Our target is a response regulator transcription factor from Actinomycetota, and we start from a 70-residue minibinder. Every structure and binding outcome here is a computer prediction, and none has been measured experimentally.

The target sequence: MVAPQEQKIRVLVVDDDPDFVEAAKVSLAVDRRIEVVGGAASGEEAVKQAAVLRPEVVAMDVVMPGLDGLEATRLIRKDQPECRVVLVSGSIFVERGDEGFEAARAAGASAYVVKSRAVLDLAEVVVSVARSTGNVPTSRPDPEPFSPPNTSR

The starting binder: SSDEEKRFRIELLIKLLEIIMKLLRGSKTFQRFKDRFDDLKEEMERLKGDPDPEPEDVLERFKKLLREAE

The two are predicted to dock like this:
Amino acid sequence: MVAPQEQKIRVLVVDDDPDFVEAAKVSLAVDRRIEVVGGAASGEEAVKQAAVLRPEVVAMDVVMPGLDGLEATRLIRKDQPECRVVLVSGSIFVERGDEGFEAARAAGASAYVVKSRAVLDLAEVVVSVARSTGNVPTSRPDPEPFSPPNTSR
Amino acid sequence: SSDEEKRFRIELLIKLLEIIMKLLRGSKTFQRFKDRFDDLKEEMERLKGDPDPEPEDVLERFKKLLREAE
């Protein structure tokens, strides 16, 4: 595996609102660690584009007409277990709190970001999930990588 | 970082601000902060002509403003 510090993290952005896709692509492109490799306007297109582009991370809107983001996540993860998905949601899952988080986990997502903050905060979440992709979650029941041992022992 | 790269990033930030303002124009919370968003946009436009632009400061102010308008 090429060391992640020397390669840009390849990201696919998915949302049925083209203005939001453009905003997210631009906000991610500002970060030198990230390369936006494409955009998709639907869950169906996201699954197709993920198969073609093989991104390291997919930033996936949850609520879309047709194939929604949860189902698209399940399909992408089934085909590409190494692909990380960050779900972006504004309404139904934000209002439900814990239920939104559980649905995201059940679909196989690595993180869940509030849409109203996604344009500004998504880049750091993308980097975080990409860096945690390597060695820990698949072969061991290591919980969530944010578990912060206070350092130095 | 080159000045050319910093200038390109400022253009991206201005585009981002315009898109965000368009997406949020129906929000009552956003309308309360509209003048501050307009001021920030004007500052970003001035930075396009700045010989040594510093986009990180403006980006942080933008993020802070969005969180306050939340």

The site is mostly helical. One stretch of the target runs from acidic D19 and E22 past A23, V26 and V30 to R32 in a loop, and another supplies S116, R117, V119 and L120. The binder faces them with its first and third helices.

## Variant I20E/K63T

Binder I20 rests against target V119, and binder K63 against target L120. The I20E/K63T variant should bind less tightly than the running best, our starting design, so we drop it. No reliable pose emerges. A carboxylate beside valine is a plausible cost, though we can't separate it from shortening the lysine.

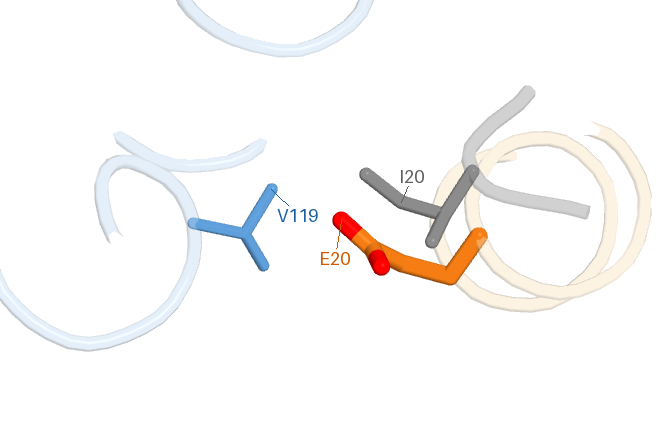
I20E beside target V119, with the old side chain gray, the new one orange and target residues blue. Each close-up shows one of several predicted models, with close polar atoms joined by dashes; a bond that most other predictions lack is treated as absent in the text.

## Variant L23R

Binder L23 lies against target D19 and F20. With L23R, predicted binding is about flat, and the running best stays. The arginine only grazes those residues. Binder K22 loses its salt bridge to target D19, while binder E56 gains one to target R32 and binder L59 reaches target V30, so gains and losses may cancel.

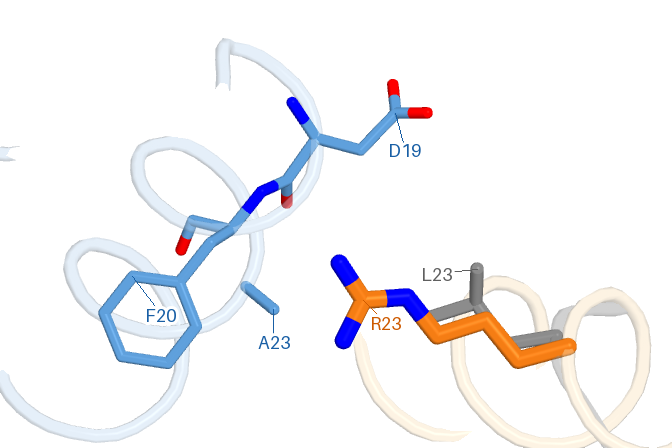
L23R near target D19, F20 and A23, with the old binder laid onto the new pose.

## Variant L13V/L66I

Binder L13 just brushes target V30, and binder L66 contacts target L120. L13V/L66I is likely neutral for binding, and we leave it behind. Both new side chains pack on those same partners, but the pose shifts, separating binder L16 from target A23 and breaking binder K22's salt bridge. Staying hydrophobic appears tolerable here.

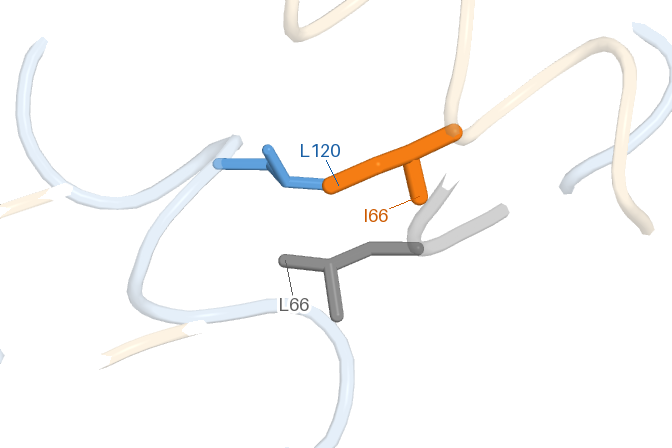
L66I beside target L120.

## Variant S27D/V58A

Binder S27, in a loop, and V58, in helix 3, make no lasting target contact. The prediction for S27D/V58A is that binding goes up, making this the running best. Neither new residue engages the target, but binder L59 now meets target V30, and binder F62 meets target V119. Perhaps helix 3 settles differently, though we can't say which replacement is responsible.

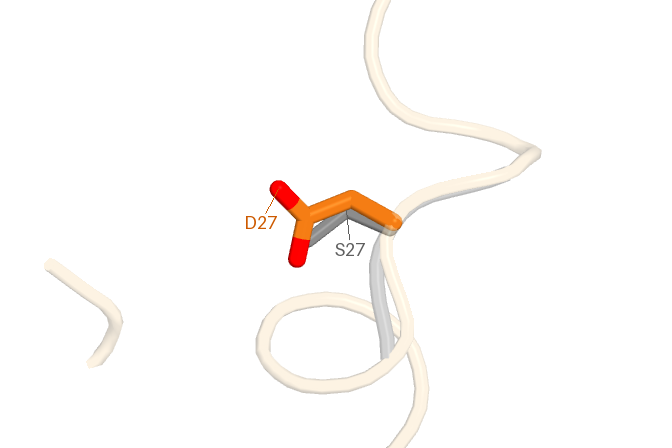
S27D, with the old binder laid onto the new pose and no target residue close enough to draw.

## Variant K15H/L16S

Binder K15 forms a salt bridge with target E22 and lies along V26. Binder L16 nestles among target A23, V26, S27 and V119. In silico, K15H/L16S looks like a major downgrade, and we discard it. The complex has no dependable pose, probably because we lose both a charge pair and a central hydrophobic side chain.

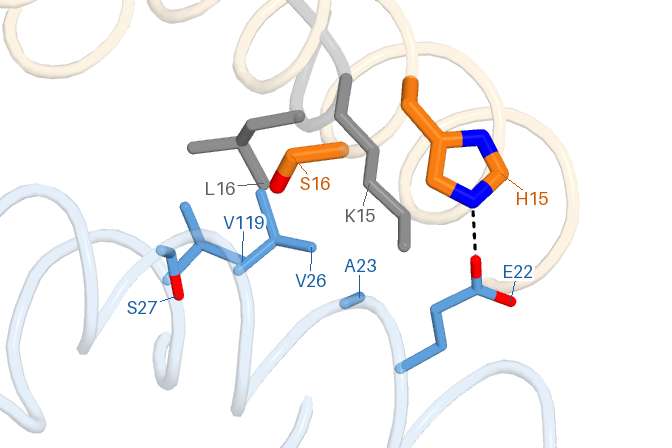
L16S and K15H with target E22, A23, V26, S27 and V119.

## Variant I19N

Binder I19 covers target E22, A23 and V26. The model suggests that I19N leaves affinity lower than before, so isoleucine stays. The binder can't be placed with confidence. Polar asparagine is presumably a poor cover for alanine and valine.

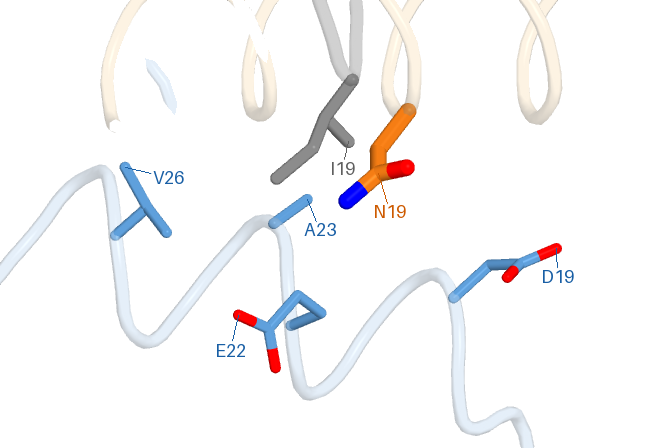
I19N with target D19, E22, A23 and V26.

## Variant L24F/T29K/E70L

Binder L24 and T29 have no consistent target contact, while the terminal E70 forms a salt bridge with target R117. The L24F/T29K/E70L variant should bind more tightly than the running best, and takes its place. Binder F24 grazes target S116, binder L70 grazes target S116 and L120, and binder K29 stays clear. The salt bridge seems dispensable, but these light contacts don't explain the gain.

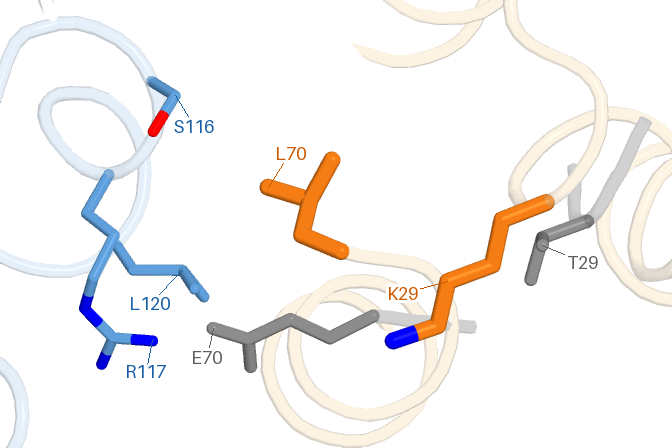
E70L and T29K, with target S116, R117 and L120.

## Variant L59I

Binder L59 sits against target V30. With L59I, predicted binding is down, and we keep leucine. Isoleucine still touches that valine, so the contacts offer no explanation. Branching next to the backbone may suit this helix less well.

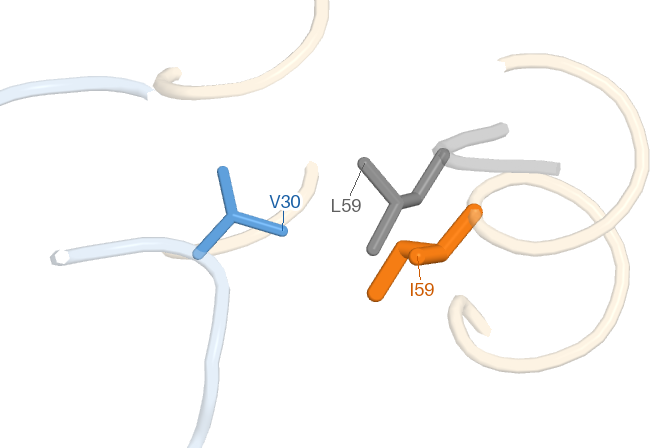
L59I beside target V30.

## Variant L70Y

Binder L70 only skims target S116 and L120. L70Y is likely detrimental to binding, and we set it aside. Yet the tyrosine packs on both residues and hydrogen-bonds to the backbone of target S116. The contacts don't account for the loss, a reminder that extra interactions needn't improve a design.

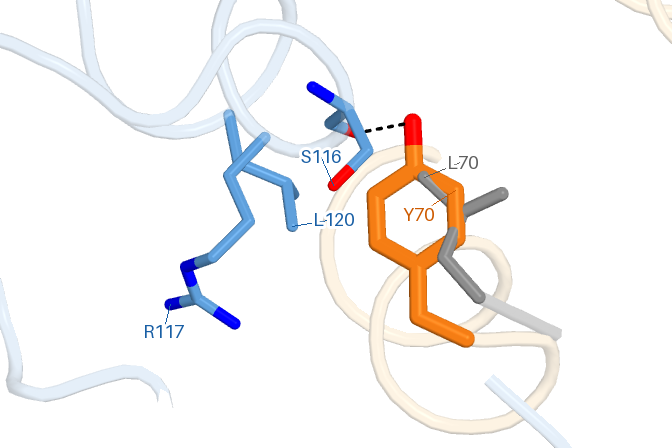
L70Y with target S116, R117 and L120, the old binder laid onto the new pose.

## Variant K15R/I19Y

Binder K15 pairs with target E22 and touches V26, while binder I19 covers target E22, A23 and V26. The computed call for K15R/I19Y is that binding falls sharply, so neither is kept. No convincing pose appears. Arginine preserves the charge, so tyrosine's bulk against the target helix is the likelier problem, though this pair can't settle it.

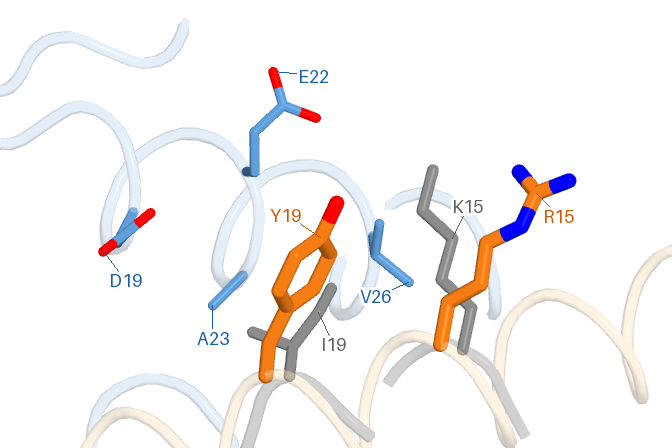
I19Y and K15R with target D19, E22, A23 and V26.

## Variant I19L

Again we replace binder I19, over target E22, A23 and V26. In silico, I19L looks like a major upgrade, and it becomes the running best. Leucine touches the same residues, so the explanation may be shape: it keeps isoleucine's size and hydrophobicity, but branches farther out and generally favors helices more.

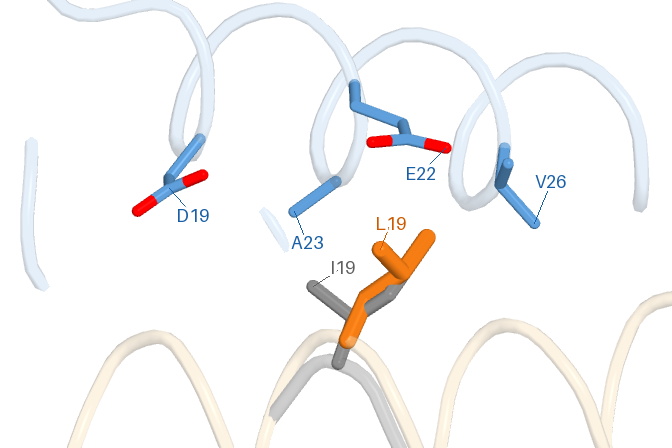
I19L with target D19, E22, A23 and V26.

## Variant L12F

Binder L12 fits against target V26, A29 and V30. The model suggests that L12F leaves affinity far lower than before, so leucine stays. There is no trustworthy pose. The ring is probably too large or rigid for this patch.

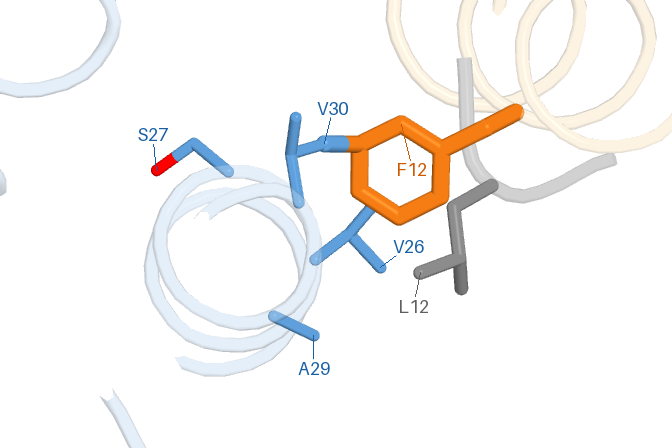
L12F with target V26, S27, A29 and V30.

## Variant R9Q/L66K

Binder R9 hydrogen-bonds to the backbone of target V30 and lies against target R32, despite their like charges. Binder L66 contacts target V119 and L120. The R9Q/L66K variant should bind much less tightly than the running best, and we drop it. The pose becomes uncertain. Lysine may put charge on a hydrophobic patch, glutamine may forfeit the hydrogen bond, or both.

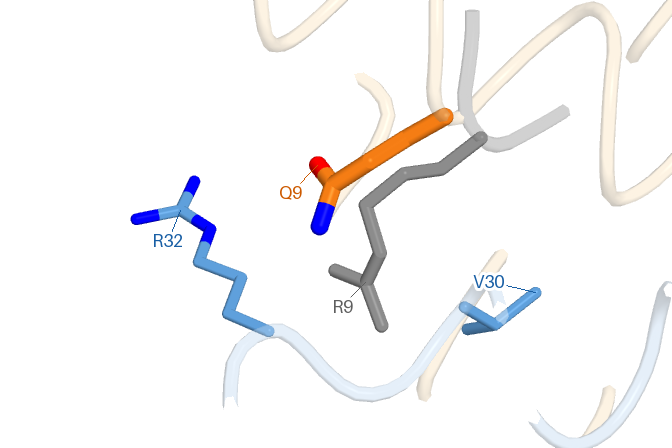
R9Q with target V30 and R32.

## Variant L23G/R67A

Binder L23 touches target D19, and binder R67 touches target L120. With L23G/R67A, predicted binding is far down, and the running best stands. Alanine retains its contact, whereas glycine has no stable one. Since arginine was tolerated at binder position 23, the trouble may be losing the side chain altogether and loosening the helix, though R67A could contribute.

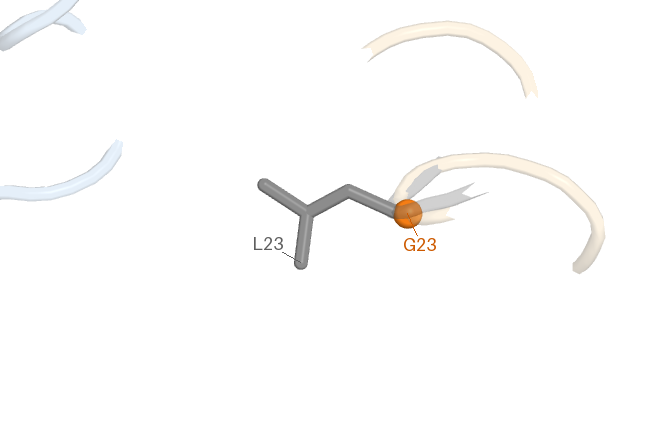
L23G, with the old binder laid onto the new pose and no target residue close enough to draw.

## Variant L12F/L70Q

Binder L12 meets target V26, A29 and V30, and binder L70 brushes target S116 and L120. L12F/L70Q is likely very detrimental to binding, and we discard it. No credible pose results. L12F alone did much the same, so we learn little about the glutamine.

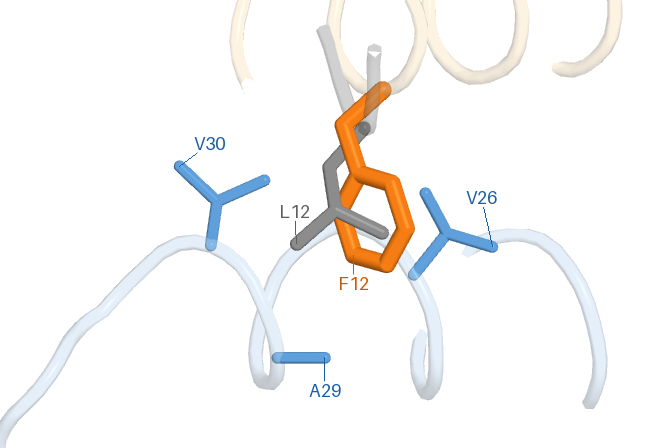
L12F with target V26, A29 and V30.

## Variant I20V/D39A

Binder I20 rests on target V119, while D39, in the binder's second helix, has no persistent target contact. The prediction for I20V/D39A is that binding goes up, so we keep both. Valine preserves the contact, and alanine stays off the interface. A smaller hydrophobe may fit better, or alanine may steady its helix, but the contacts don't tell us.

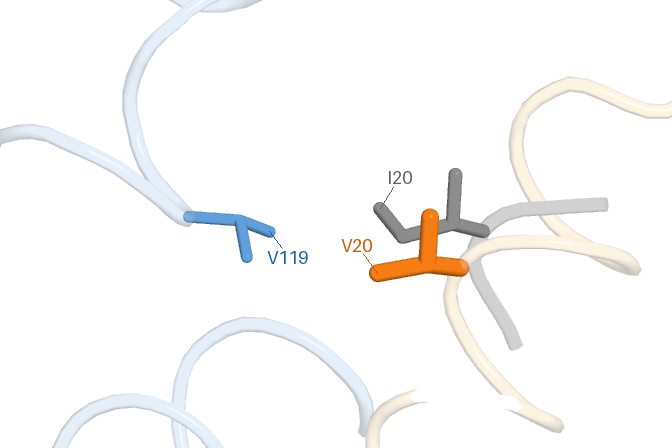
I20V beside target V119.

## What the target wants

That last variant is our overall best, carrying I19L/I20V/L24F/S27D/T29K/D39A/V58A/E70L. It has a confidently modelled interface and is predicted to bind far better than the start.

Its sequence: SSDEEKRFRIELLIKLLELVMKLFRGDKKFQRFKDRFDALKEEMERLKGDPDPEPEDALERFKKLLREAL

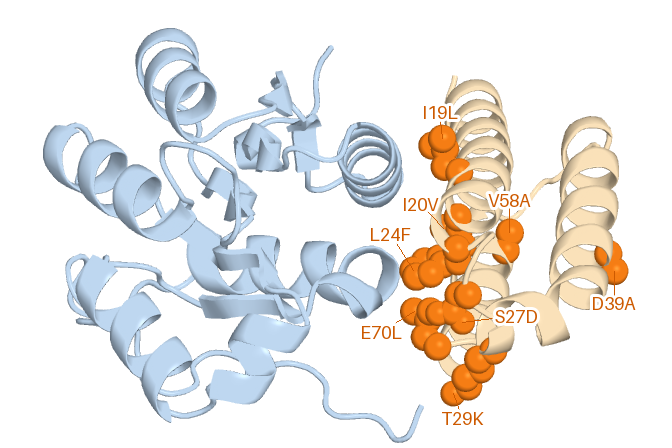
The final complex, target pale blue and binder pale orange, with side chains that differ from the start as orange spheres.

The predictions favor medium-sized aliphatic side chains along the binder's first helix: L12 on target A29 and V30, L16 on target V26, S27 and V119, and L19 on target E22, A23 and V26. Single replacements give the clearest evidence, preferring leucine to phenylalanine at binder position 12, and to isoleucine or asparagine at 19.

They also favor hydrophobic cover for target V119 and L120, supplied by binder V20, F62 and L66, and leucine over isoleucine at binder position 59, against target V30. Around this core, binder K15 and K22 pair with target E22 and D19, binder E5 pairs with target R32, and binder R9 reaches the backbone of target V30, though none of these was tested alone.

The predictions argue against aromatic bulk at binder position 12, tyrosine at 70, and asparagine at 19. More tentatively, because these came in pairs, they disfavor polar or charged residues at binder positions 16, 20 and 66, tyrosine at 19, and glycine at 23.